# Point mutations in a minibinder against the Spo0A C-terminal domain

The binder covered a mostly helical surface on the C-terminal domain of sporulation initiation factor Spo0A from Clostridia. Two arginines lay at one end of this patch and a leucine and a histidine at the other, while nearby loops supplied a tyrosine and a lysine.

Target sequence: MKYERETCNLLRRLGVNNSYVGFRYTVYGVIRAIANPELLIYISKGLYVEISAEYHTSIGCVERNIRTIISTIWLHGDRQLLNQVFGFELEQKPRNGAFIDALSHYVVEHYYD

Starting binder, 91 residues: SLSLPETFVQIIKENLEEDPEFNAEDARNAYRNFRAQAAAEGEVSEEEVKAALRQAIAAAEAALGAGNLGDEQKQFIKDVIEELKEHLAQV

The binder met this surface with its N-terminus, its first two helices and the loop between them. Each mutant was made from the best design up to that point, called the parent, and compared with it. None of these binders was made or assayed, so all structures and binding effects are computed predictions.

1. A30V enlarged an alanine in binder helix 2 that had no steady contact with the target. The change was predicted to be neutral for binding. The valine found no lasting partner either, so its two extra methyl groups apparently added nothing to this interface. The starting design remained the parent.

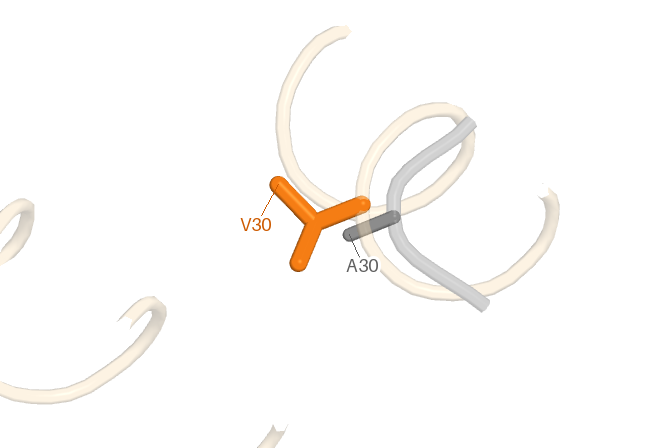
Binder mutation A30V, with the old side chain in gray and the new one in orange; target residues are blue in the close-ups, but none was near enough to draw here. These views use one predicted model apiece and draw its polar contacts as dashes; the text follows the consensus of the predictions, so the two can differ.

2. E41N replaced a helix 2 glutamate that hydrogen-bonded to target H76. As modeled, the mutation appeared to impair binding. N41 made no steady contact with the target. Asparagine is one methylene shorter than glutamate and carries no charge, so it probably lacked the reach or the attraction to hold the histidine. E41 was retained.

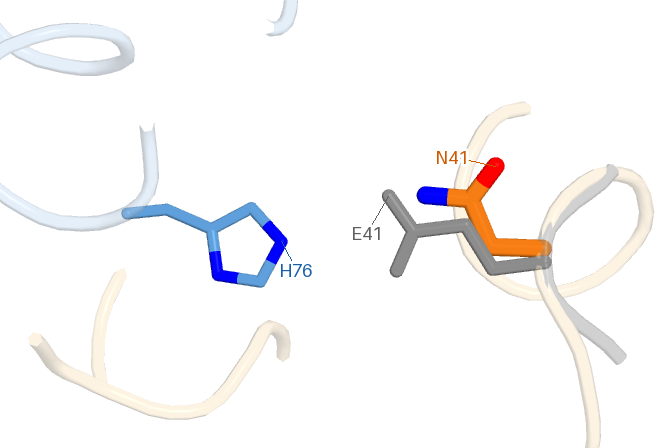
Binder mutation E41N, shown with target H76.

3. D19Y put an aromatic ring in the loop after binder helix 1, where the aspartate formed salt bridges with target R64 and R67. With D19Y, the predicted affinity stayed about where it was. The tyrosine gave up both salt bridges and lay against R67. Aromatic rings pair well with the flat guanidinium group of arginine, which may have offset the lost charge. The parent was unchanged.

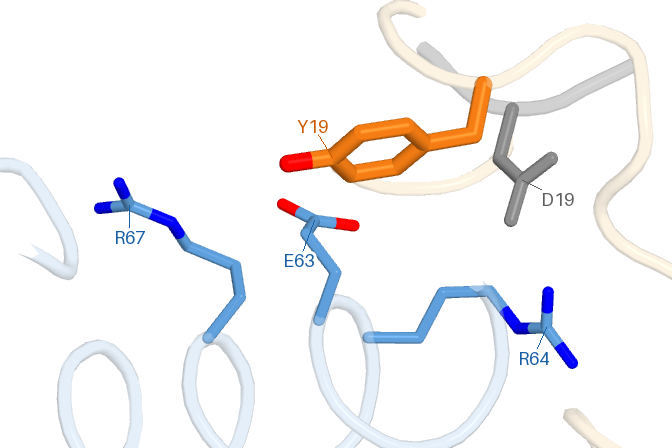
Binder mutation D19Y, shown with target E63, R64 and R67.

4. E14D shortened a helix 1 glutamate that formed a salt bridge with target K93. The mutation was expected to leave the strength of the complex essentially unchanged. D14 kept the negative charge but no longer engaged the target, suggesting that the bridge was worth little, as is common for ion pairs exposed to water. The mutation was not carried forward.

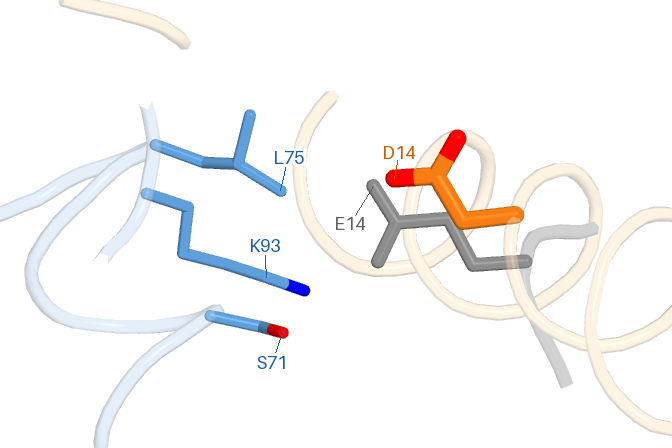
Binder mutation E14D, with target S71, L75 and K93 alongside.

5. N15R exchanged a helix 1 asparagine, hydrogen-bonded to target R67, for a long cationic residue. The prediction was that binding would be severely compromised if this mutation were made. The mutant could not be placed on the target with confidence, leaving no new contacts to interpret. A likely cause was crowding and charge repulsion beside target R64 and R67. The parent kept N15.

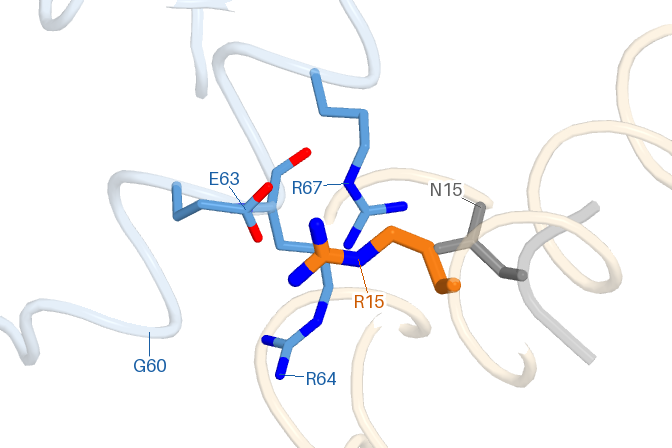
Binder mutation N15R laid onto the parent's pose, with target G60, E63, R64 and R67.

6. I11N introduced a polar amide in helix 1, where the isoleucine rested against target S71. With this mutation, the binder was predicted to bind the target worse. N11 hydrogen-bonded to target S71 and T72. Elsewhere, binder T7 gained contact with T72, and binder D26 lost its packing against target R64. The new hydrogen bonds probably did not repay the cost of stripping water from the amide and losing a hydrophobic side chain. I11 stayed.

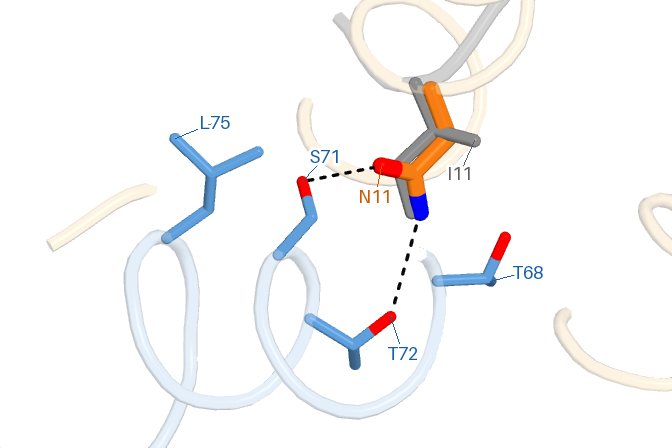
Binder mutation I11N, shown with target T68, S71, T72 and L75.

7. I11G removed the same isoleucine side chain from its place against target S71. The change was computed to hurt binding badly, and no reliable bound arrangement emerged. Together with I11N, this suggested that the position needed nonpolar bulk. Glycine offered none and may also have loosened helix 1. The mutation was discarded.

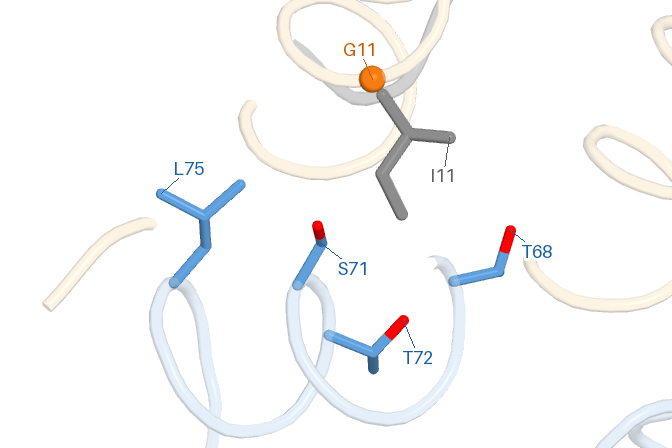
Binder mutation I11G, shown with target T68, S71, T72 and L75.

8. E41H placed an imidazole where the helix 2 glutamate hydrogen-bonded to target H76. In the model, it appeared to impair binding to the target. H41, like N41 before it, held no steady contact. Both replacements can form hydrogen bonds in principle, so polarity alone seemed insufficient, and the flexible reach or negative charge of glutamate was probably what suited H76. The parent kept E41.

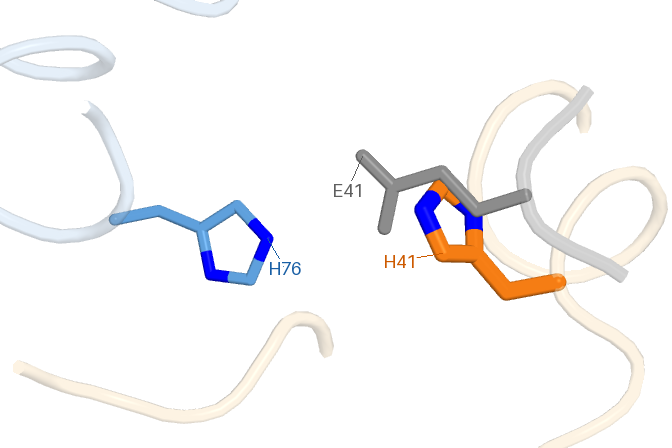
Binder mutation E41H, shown with target H76.

9. T7Q lengthened a helix 1 threonine that nestled against target L75 and H76. With T7Q, the predicted affinity fell sharply. The position of the mutant on the target was too uncertain for contacts to be read. One plausible explanation is that compact threonine fitted a close approach between the two chains, where a longer polar side chain had no room. T7 was retained.

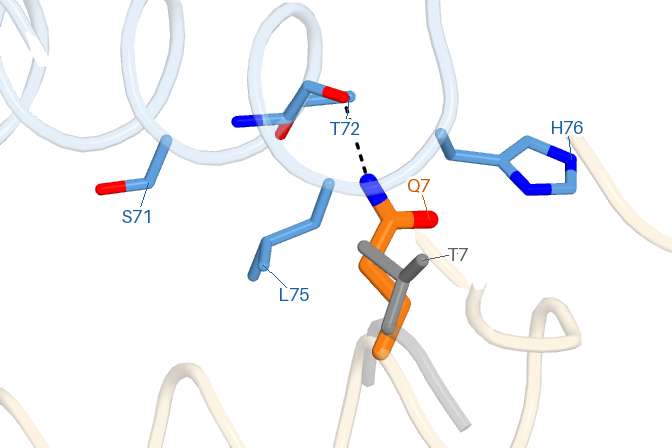
Binder mutation T7Q, with target S71, T72, L75 and H76 alongside.

10. A66S added a hydroxyl to a binder loop alanine that did not engage the target. The complex was expected to be about as strong as before. The serine also stayed out of contact, consistent with a small substitution away from the interface. The parent did not change.

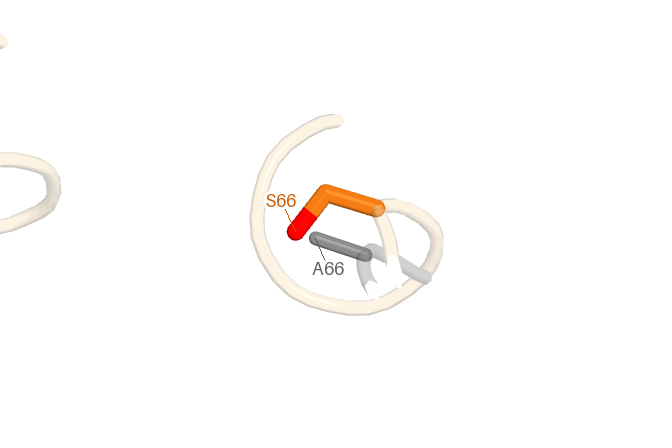
Binder mutation A66S, with no target residue close enough to draw.

11. Q37G removed the side chain of a helix 2 glutamine that hydrogen-bonded to the backbone of target G15 and both hydrogen-bonded to and packed against target Y20. The prediction was that binding would be greatly improved if this mutation were made. G37 only grazed Y20, but binder N33 gained a hydrogen bond to the backbone of target V21, and binder A36 settled against target S19. Despite its own contacts, the glutamine may have propped helix 2 away from this target loop, so that removing it allowed a closer fit. The Q37G mutant became the parent.

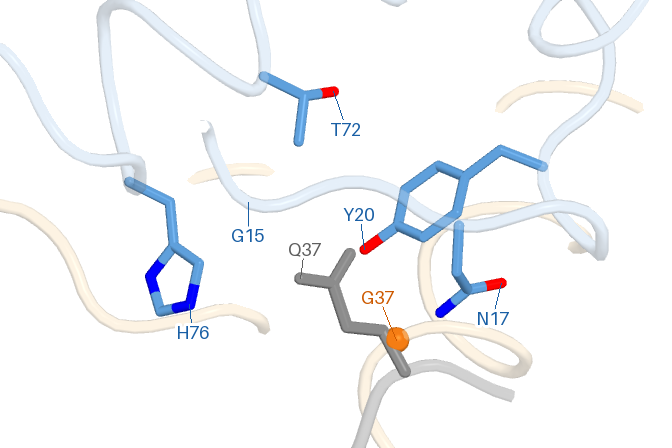
Binder mutation Q37G, shown with target G15, N17, Y20, T72 and H76.

12. G37P replaced the new glycine, which lightly touched target Y20, with proline. With this mutation, the binder was predicted to bind far worse. P37 had no steady target contact, and three other interactions disappeared: binder I11 against target T68, binder A36 against target S19, and the hydrogen bond from binder E41 to target H76. Binder E21 gained a salt bridge to target R64. Proline lacks a backbone amide hydrogen and probably distorted helix 2, disturbing the fit well beyond its own position. G37 stayed.

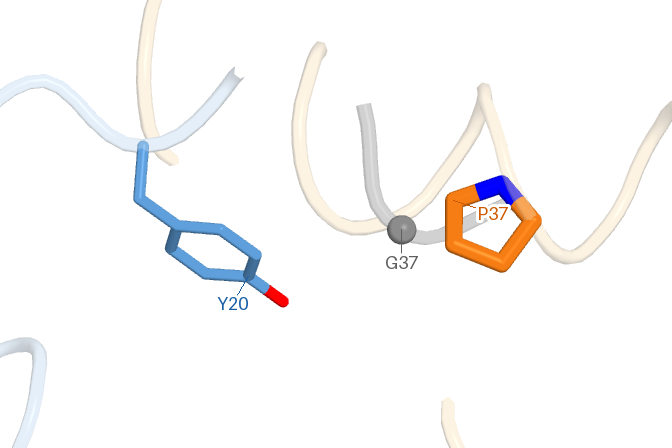
Binder mutation G37P, shown with target Y20.

13. A30V was tried again, now in the parent carrying Q37G, where the helix 2 alanine still had no steady target contact. The change was predicted to help binding. V30 just brushed target T68, a contact too slight to explain the gain with certainty. Because the same mutation had been neutral in the starting design, Q37G may have seated helix 2 so that the extra nonpolar bulk became useful. The mutant with both A30V and Q37G became the parent.

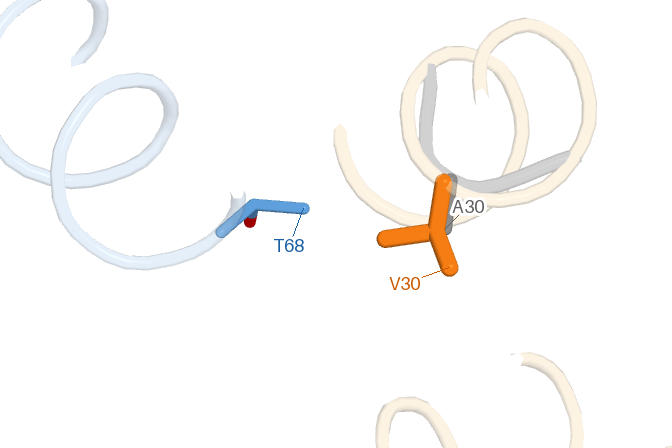
Binder mutation A30V, shown with target T68.

14. S1N changed the binder's N-terminal serine, which lay against target H76. As modeled, it appeared to leave binding unaffected. N1 kept that packing and added hydrogen bonds to the backbone of target H76 and G77. At a mobile chain end, such bonds may do little more than replace bonds to water. The mutation was not adopted.

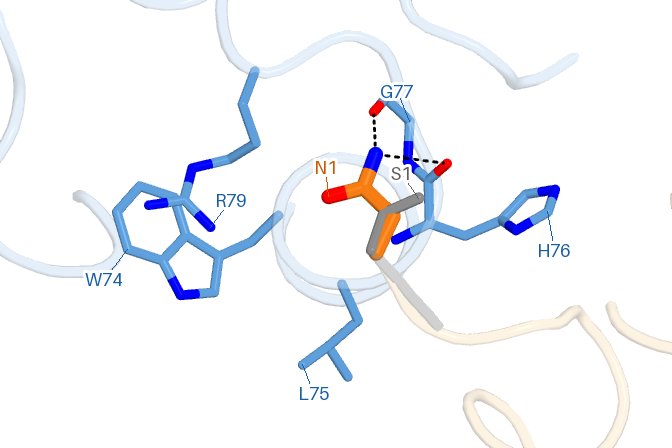
Binder mutation S1N, shown with target W74, L75, H76, G77 and R79.

15. E48Q neutralized a helix 3 glutamate that had no lasting contact with the target. With E48Q, the computed affinity held roughly level. The glutamine made no contact either, and the lost charge was probably too far from the target to matter. The parent kept E48.

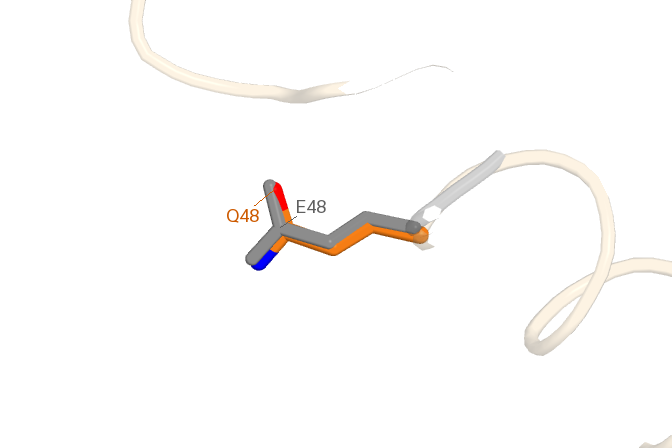
Binder mutation E48Q, with no target residue near enough to draw.

16. E61K reversed the charge of another helix 3 glutamate outside the interface. The mutation was expected neither to strengthen nor to weaken the complex appreciably. K61 did not reach the target, which suggested that a positive charge was tolerated at this distance from the target's arginines. It was not carried forward.

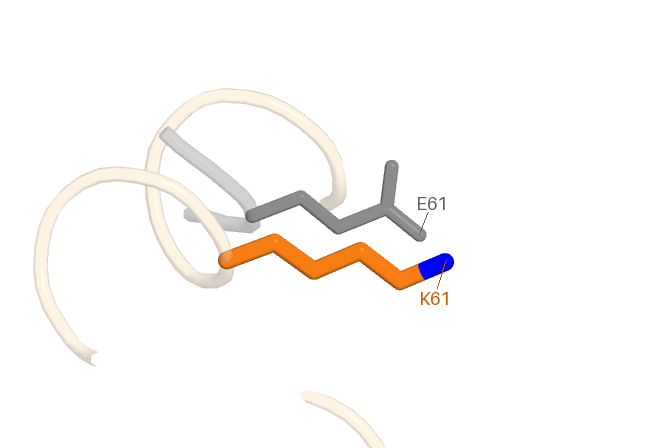
Binder mutation E61K, with no target residue close enough to show.

17. S1A removed the hydroxyl from the terminal serine that rested on target H76. The prediction was that binding would be largely untouched if this mutation were made. A1 made only glancing contact with target L75 and H76. Serine, asparagine and alanine all fared alike, so this side chain seemed to contribute little. The parent kept S1.

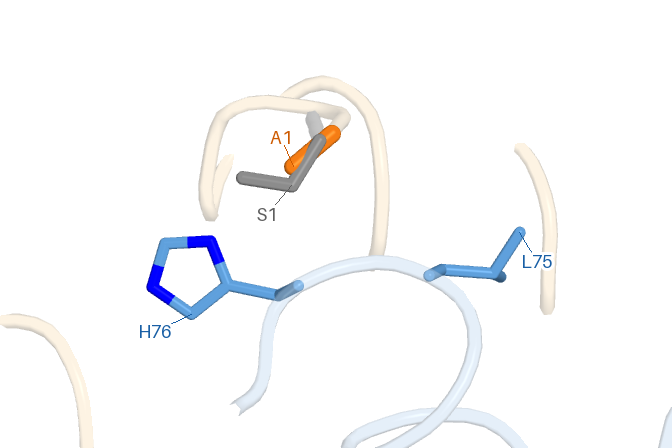
Binder mutation S1A, shown with target L75 and H76.

18. E82A trimmed a helix 4 glutamate that had no steady partner on the target. With this mutation, the binder was predicted to bind about equally well. A82 likewise made no contact, and since alanine suits helices, the fold was probably undisturbed. The parent was unchanged.

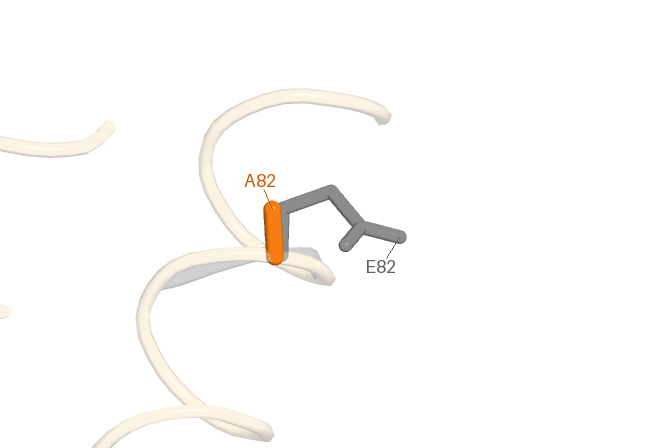
Binder mutation E82A, with no target residue near enough to show.

19. N33E put a longer, charged side chain in helix 2, where the asparagine packed against target Y20 and hydrogen-bonded to the backbone of target V21. The change was predicted to hurt binding. E33 kept both kinds of contact, but binder A36 lost its packing against target S19 and Y20. The extra length or charge may have eased the next turn of the helix away from the target loop. N33 was retained.

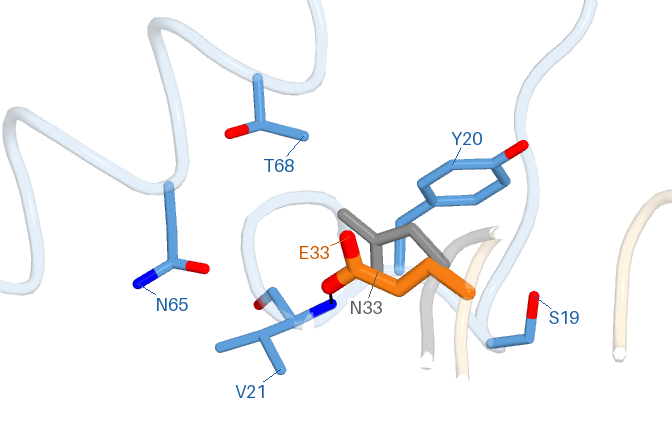
Binder mutation N33E, shown with target S19, Y20, V21, N65 and T68.

The best design overall carried A30V and Q37G. It was predicted to bind far better than the starting design, and its interface was modeled with confidence.

Final sequence: SLSLPETFVQIIKENLEEDPEFNAEDARNVYRNFRAGAAAEGEVSEEEVKAALRQAIAAAEAALGAGNLGDEQKQFIKDVIEELKEHLAQV

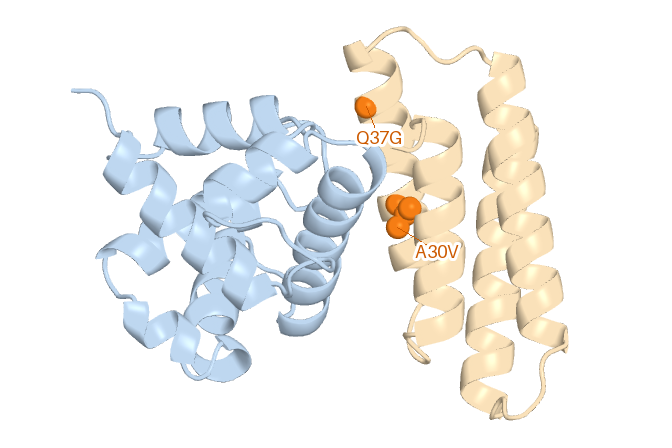
The whole final complex, with the target in pale blue, the binder in pale orange and the mutated positions, A30V and Q37G, as orange spheres.

Along the target's helical surface, the predictions favored a compact residue at binder position 7 against target L75 and H76, a hydrophobic one at 11 against target S71, and a small neutral hydrogen-bonding residue at 15 beside target R67. Threonine, isoleucine and asparagine filled these roles. At binder position 41, glutamate was the preferred partner for target H76. The final interface also included binder L2, L4 and Q10 around target L75 and H76, binder D26 paired with target R64, and binder N29 and R32 against target V21, but none of these was varied.

Opposite the target loop from S19 to V21, the predictions favored side chains that seemed to let helix 2 lie close: glycine at binder position 37 and asparagine at 33, with A36 resting on the loop. Valine at binder position 30 was favored only once G37 was present.

The predictions argued against glutamine at binder position 7, asparagine or glycine at 11, arginine at 15, glutamate at 33, proline or the original glutamine at 37, and asparagine or histidine at 41. They were indifferent to the substitutions tried at positions 1, 14 and 19 and at sites remote from the target. On the whole, they favored a close fit of the two helices over extra hydrogen bonds or salt bridges at the rim of the interface.